# Nanobody substitutions against a bacterial carrier domain-containing protein

Target sequence: MNDEAILERLQEIMADVFDEDDLVVTRDTTAEDVEEWDSLSHIRLMVAIEREFNVKFTNAEIESLESVGDLVDKLKAKTS

Starting nanobody binder, numbered sequentially along the chain: EVQLVESGGGLVQAGGSLRLSCVASGIGANLLYMAWYRQPPGNERDWVATIAGPLTDYADSVKGRFTVSRDNAKNTLYLQMNSLEPEDTATYYCWDVLKDIWGQGTLVTVSS

Modelled complex:
Amino acid sequence: MNDEAILERLQEIMADVFDEDDLVVTRDTTAEDVEEWDSLSHIRLMVAIEREFNVKFTNAEIESLESVGDLVDKLKAKTS
Amino acid sequence: EVQLVESGGGLVQAGGSLRLSCVASGIGANLLYMAWYRQPPGNERDWVATIAGPLTDYADSVKGRFTVSRDNAKNTLYLQMNSLEPEDTATYYCWDVLKDIWGQGTLVTVSS
């Protein structure tokens, strides 16, 4: 998948997990930018991403994520 | 099977500090998505802190005083508790959020 398609799919997943229909994200979006994105919803988000993309993140990969852009980059690498 | 064992509880004077440990063991054990809860005597179990990947969150009553962290090499989750108050007296539990596994608890008593 290309970066734009991955970002669009992530936005859909995030909107569903955070129960925020109006959610718009960019590569620069972080948990600090989204009120509904806390530690518990982060757990739900990561589980949903692994399921939807059929990928598995290592602990190190998850700990290093800082932005939506980092997610896009990791997903592109795992789905290529 | 994953098992969680808390330690480091004890008696401490108000204003003191204490560090709790939670050691995870067993096949599939990891500390990626963990929480601390506490149960004051005669009360319900209250949320204290959560660590999820790079994210940490704290209950308002402990913010600025408590810090959750982990050491993946030792499979150990920590709760650093500073500026302890008598109302922090409780049995503290660690919890593996995804596996829904609890430790047995460690008692912290804060005297005035």

All structures and binding outcomes here are computed rather than measured.

## Mutant 1

Problem: If you try G53Q in the binder, what do you anticipate for binding?

Solution: Essentially no predicted change, so the starting design stays. In CDR2, glycine only grazes target I62 and E63, whereas glutamine rests against E63 and makes a backbone hydrogen bond to target H42. Binder L55 gains contact with target W37 and D38, but binder P54 and R70 lose their packing against E63. The changes may cancel.

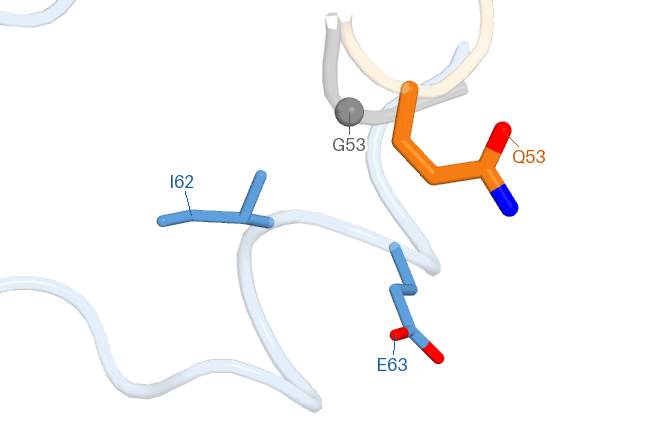
G53Q near target I62 and E63, with the old side chain gray, the new one orange and target residues blue. Dashes in these pictures mark polar contacts in a single prediction; only those that persist from model to model count as bonds in the text.

## Mutant 2

Problem: Would the L32I/Y33F mutant lose grip on the target?

Solution: No, its predicted grip tightens, making it the best design so far. In CDR1, residue 32 keeps target N59 and I62 and adds E63. Residue 33, shedding its hydroxyl, keeps target I43 and I62 and adds M46. Binder N30 now meets target N59, while binder R70 loses its packing against E63. Phenylalanine plausibly suits this greasy patch, but the substitutions share the credit.

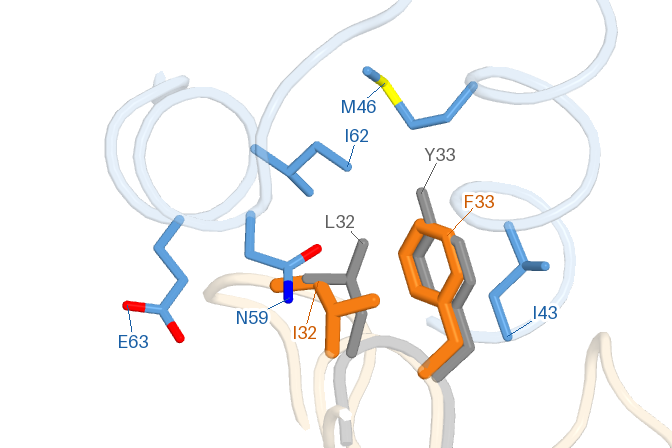
L32I and Y33F with target I43, M46, N59, I62 and E63.

## Mutant 3

Problem: Are I32L, F33Y and P54G worth keeping for binding?

Solution: No, predicted binding declines sharply, leaving no reliable placement. This mutant amounts to the starting design with glycine replacing the CDR2 proline that lay against target E63, so extra loop flexibility is a reasonable suspect.

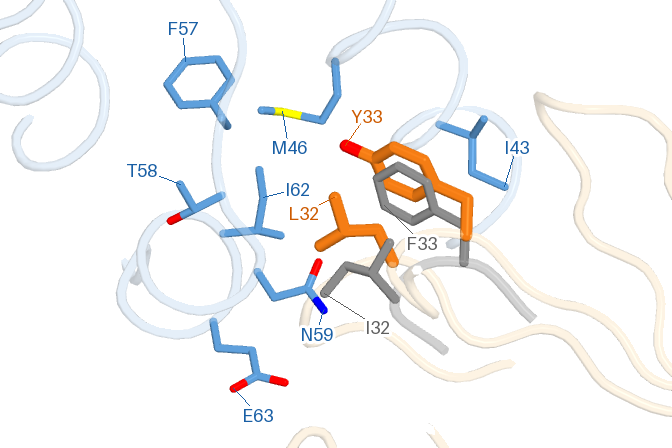
F33Y and I32L with target residues including I43, M46 and I62.

## Mutant 4

Problem: How is binding affected by N30H with G53K?

Solution: Negatively, in the prediction. Histidine in CDR1 only brushes target N59, where asparagine fitted closely. Lysine reaches target E63, but that glutamate loses its contact with binder P54 and its hydrogen bond with binder N72. Neither substitution is kept.

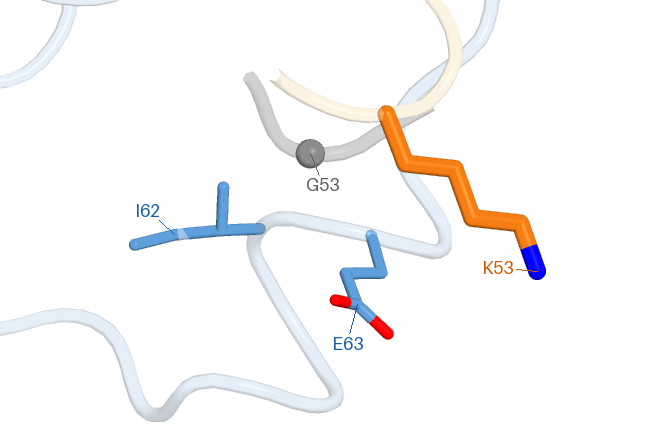
G53K beside target I62 and E63.

## Mutant 5

Problem: How do T50V and V97A affect the thermodynamic favourability of binding?

Solution: It is predicted to fall steeply, and the complex becomes uncertain. T50V removes a CDR2 hydroxyl near target S39, while V97A shortens the CDR3 side chain covering target I43. Either loss could matter.

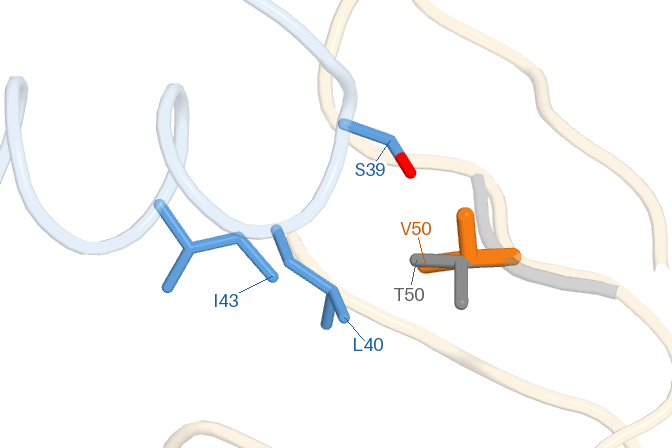
T50V overlaid on the earlier pose, with target S39, L40 and I43.

## Mutant 6

Problem: Good or bad for binding: L55W, D57N and L98M?

Solution: Very bad, as modelled, with no dependable binding arrangement. In CDR2, tryptophan may crowd leucine's place against target A31, S39 and H42, and asparagine may weaken the hydrogen bonds to S39. In CDR3, flexible methionine replaces leucine against target I43 and V47.

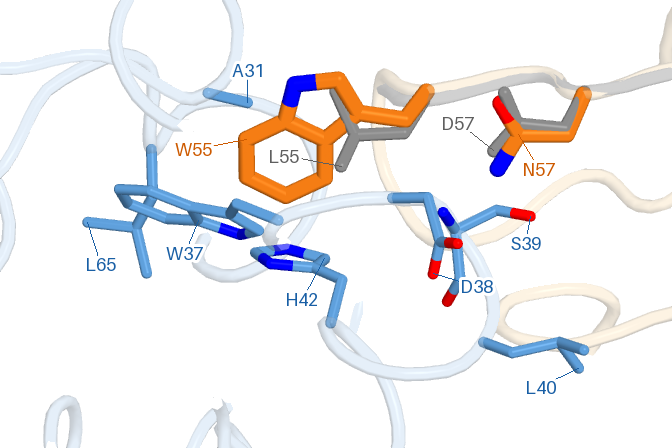
L55W and D57N overlaid on the earlier pose, near target A31, D38, S39 and H42.

## Mutant 7

Problem: What binding outcome would you anticipate from L55M?

Solution: Essentially no predicted change. Methionine retains leucine's contacts with target A31, S39 and H42 and extends to the target loop residues W37 and D38. The wider reach brings no evident benefit, so leucine stays.

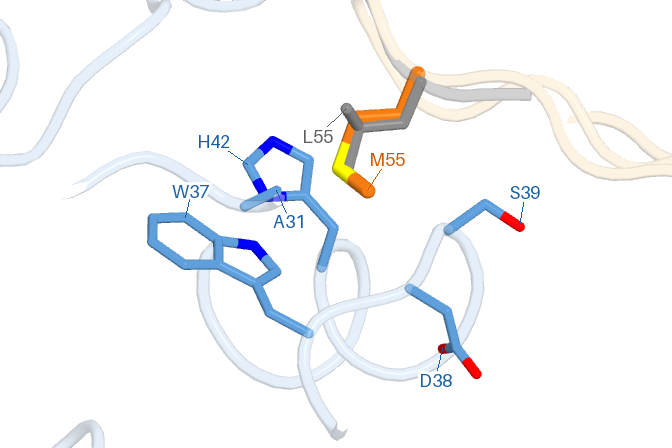
L55M with target A31, W37, D38, S39 and H42.

## Mutant 8

Problem: Would N30G with I32L loosen the binder's grip?

Solution: Yes, its predicted grip loosens greatly, and its position becomes unclear. Glycine removes the side chain lying against target N59, and leucine moves a branch point beside target N59, I62 and E63. Together they may unsettle CDR1.

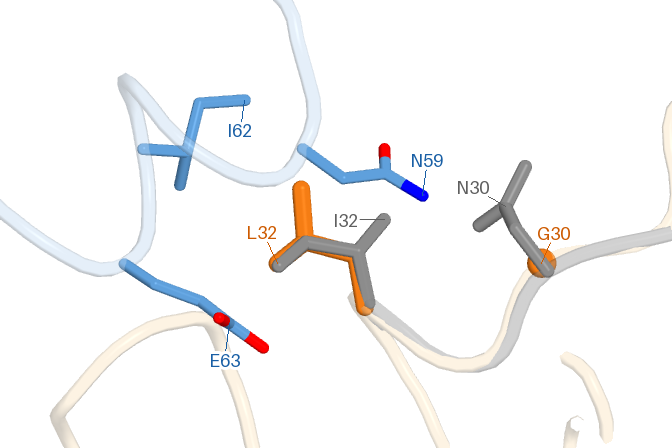
I32L and N30G with target N59, I62 and E63.

## Mutant 9

Problem: Is F33A worth adopting for binding?

Solution: No, predicted binding declines drastically, with no credible docking. This lone substitution removes the ring spanning target I43, M46 and I62, suggesting that binder F33 is a hydrophobic anchor.

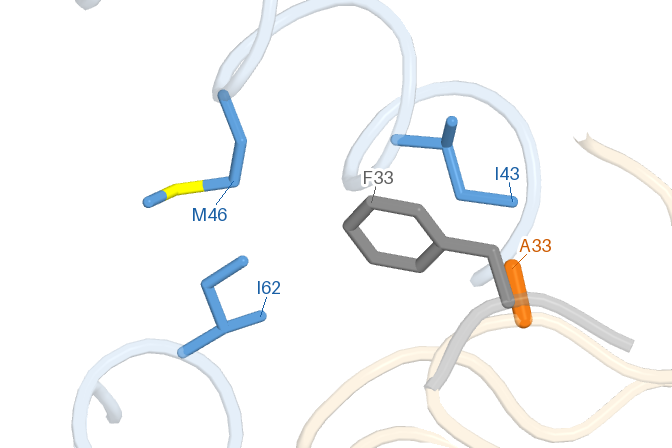
F33A with target I43, M46 and I62.

## Mutant 10

Problem: How do I32Y, L55I and V97S affect binding?

Solution: Very negatively, and the prediction settles on no clear complex. Tyrosine adds bulk near target I62, isoleucine changes the shape facing target H42, and serine puts a polar group where valine met target I43. Their effects cannot be separated.

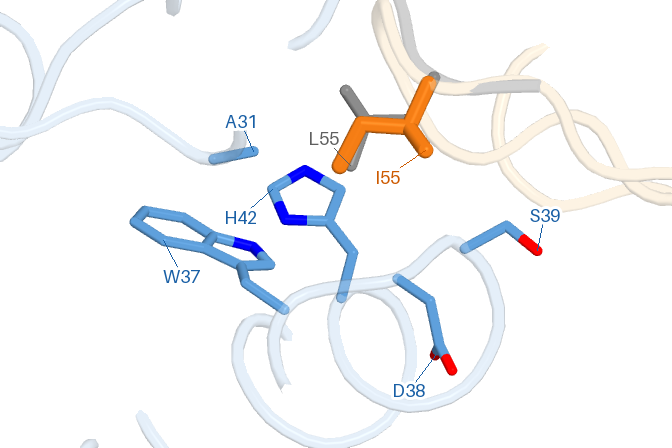
L55I with target A31, W37, D38, S39 and H42.

## Mutant 11

Problem: What does D100K do to the favourability of binding?

Solution: Computed favourability drops sharply, and the binder cannot be placed reliably. Binder D100, in CDR3, has no persistent target contact, so the contacts do not explain the cost of reversing its charge.

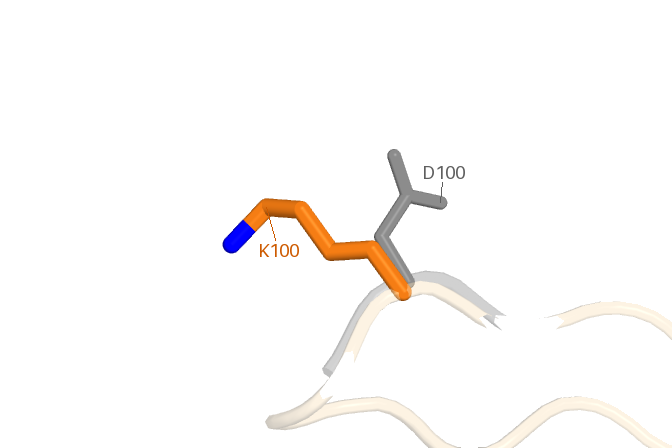
D100K overlaid on the earlier pose, with no target residue close enough to draw.

## Mutant 12

Problem: Good or bad for binding: L31T, P54A and V97I?

Solution: Good, by prediction, and this becomes the best design so far. Binder residue 31 has no lasting target contact before or after. Alanine only skims target E63, where proline sat closely, and isoleucine keeps valine's contact with target I43. Its extra carbon may improve that fit, but the contacts reveal no clear cause.

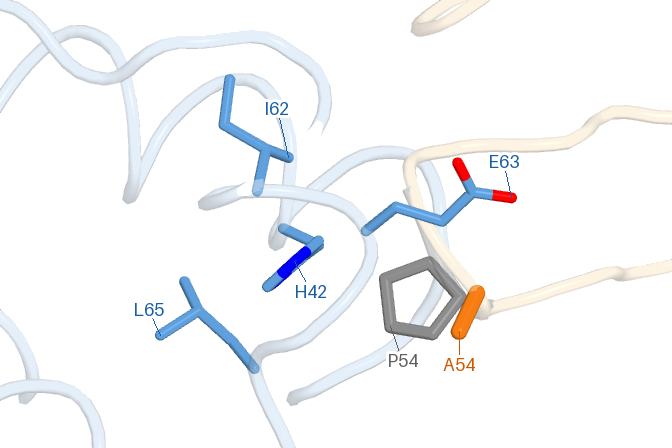
P54A with target H42, I62, E63 and L65.

## Mutant 13

Problem: If you try F33K, A52T and D57S, what do you anticipate?

Solution: A large decline in predicted binding, without a trustworthy structure. Lysine brings charge to the hydrophobic patch, threonine enlarges a small CDR2 residue against target S39 and I43, and serine may be too short to preserve aspartate's hydrogen bonds to S39.

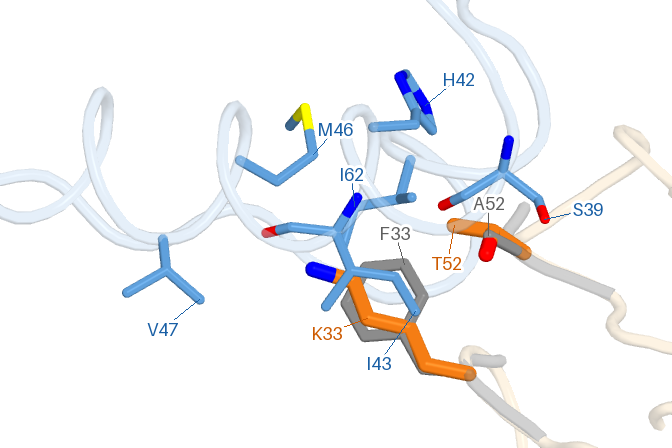
F33K and A52T overlaid on the earlier pose, near target S39, I43, M46 and I62.

## Mutant 14

Problem: Would the I32D/L55T mutant lose grip?

Solution: Yes, its modelled grip is far looser and its orientation unresolved. Aspartate may repel target E63 and give up nonpolar contact with I62, while threonine offers less surface to target A31 and H42.

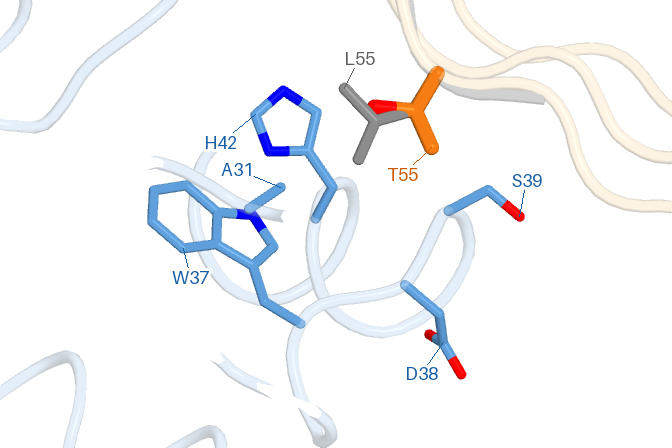
L55T overlaid on the earlier pose, near target A31, S39 and H42.

## Mutant 15

Problem: Is T50W worth keeping for binding?

Solution: No, predicted binding falls heavily, and no convincing fit emerges. Threonine sits directly against target S39, where there is probably too little room for tryptophan's rings.

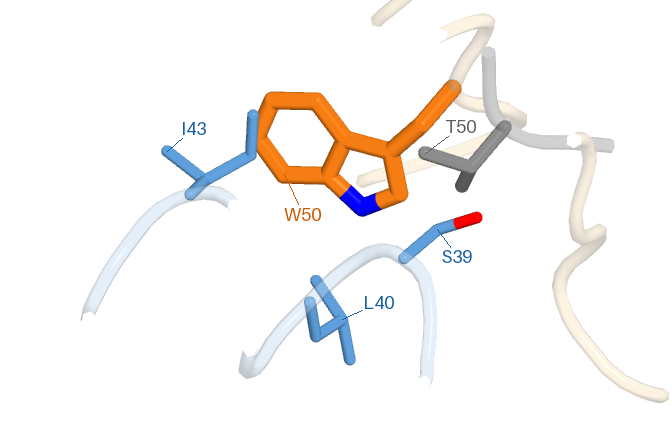
T50W with target S39, L40 and I43.

## Mutant 16

Problem: How is binding affected by I32L with A54D?

Solution: Very negatively, with an uncertain predicted complex. Leucine may forfeit isoleucine's contact with target E63, and aspartate introduces a negative charge near that same glutamate. Either could contribute.

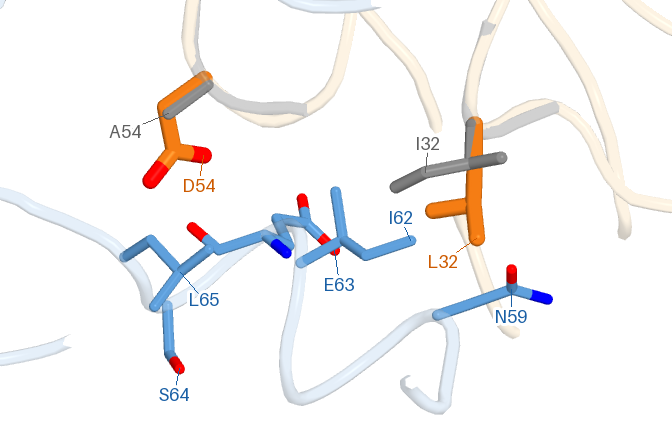
I32L and A54D overlaid on the earlier pose, near target N59, I62 and E63.

## Mutant 17

Problem: How do F33S and D57Y affect the favourability of binding?

Solution: It is expected to plunge, and no binding geometry is dependable. Serine removes the ring from target I43, M46 and I62, as alanine did. Bulky tyrosine may also disrupt the hydrogen bonds to target S39.

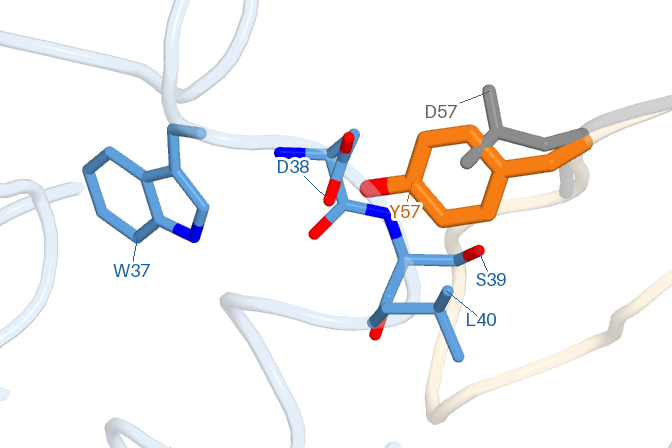
D57Y overlaid on the earlier pose, with target W37, D38, S39 and L40.

## Mutant 18

Problem: Good or bad for binding: N30D?

Solution: Good, as computed, and it joins the best design so far. Aspartate preserves asparagine's packing against target N59 and adds a hydrogen bond to it. A similarly sized but stronger acceptor probably suits the target's amide.

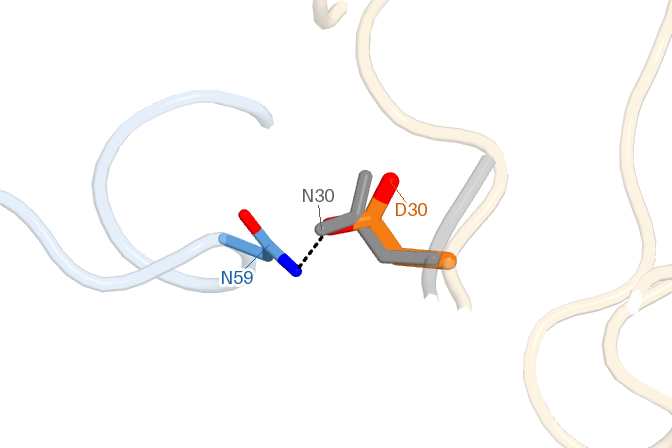
N30D beside target N59.

## Mutant 19

Problem: What would you anticipate from I32L, I97K and L98F?

Solution: A steep decline in predicted binding, with the placement in doubt, so none is kept. Lysine puts charge beside target I43, phenylalanine may crowd target I43 and V47, and leucine reshapes the CDR1 contact with target I62 and E63.

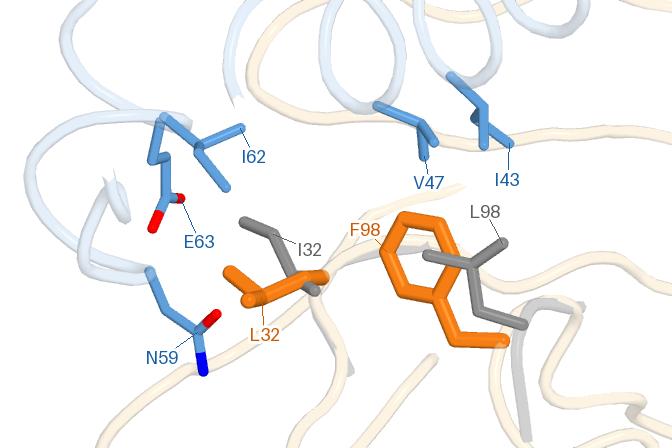
I32L and L98F overlaid on the earlier pose, near target I43, V47, I62 and E63.

## What this target wants

The overall best is mutant 18, carrying N30D, L31T, L32I, Y33F, P54A and V97I. It is predicted to bind far better than the starting design, with a confidently modelled interface.

Final sequence: EVQLVESGGGLVQAGGSLRLSCVASGIGADTIFMAWYRQPPGNERDWVATIAGALTDYADSVKGRFTVSRDNAKNTLYLQMNSLEPEDTATYYCWDILKDIWGQGTLVTVSS

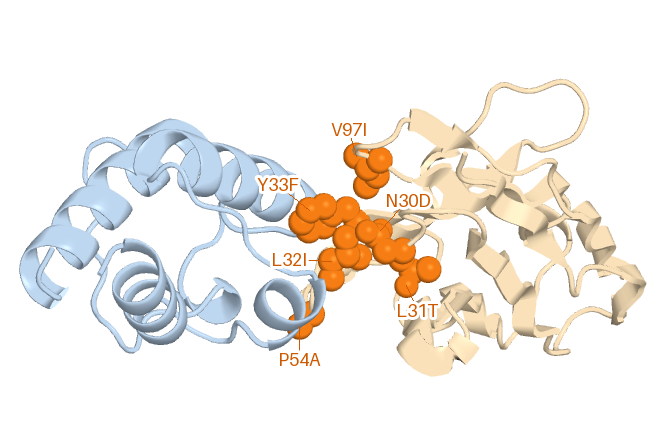
The final complex, with the target pale blue, the binder pale orange and side chains that differ from the start as orange spheres.

The predictions favor hydrophobic cover for the target's helical residues I43, M46, V47 and I62. Binder F33 appears central, supported by I32, I97 and L98. At binder position 55, leucine and methionine serve about equally against target A31, S39 and H42.

Around that patch, they favor matched polar partners: binder D30 for target N59 and binder D57 for target S39, despite the like charge of nearby target D38. Binder T50 and A52 fit compactly against S39. The binder's framework residues R70 and N72, never varied, give target E63 a salt bridge and a hydrogen bond, respectively.

They most clearly disfavor F33A, T50W and D100K, each costly alone. Combined substitutions also suggest avoiding charge at binder positions 32, 33 and 97, and glycine or aspartate at 54. Every mutant that restores binder L32 or replaces binder D57 fares far worse, although neither change is tested alone.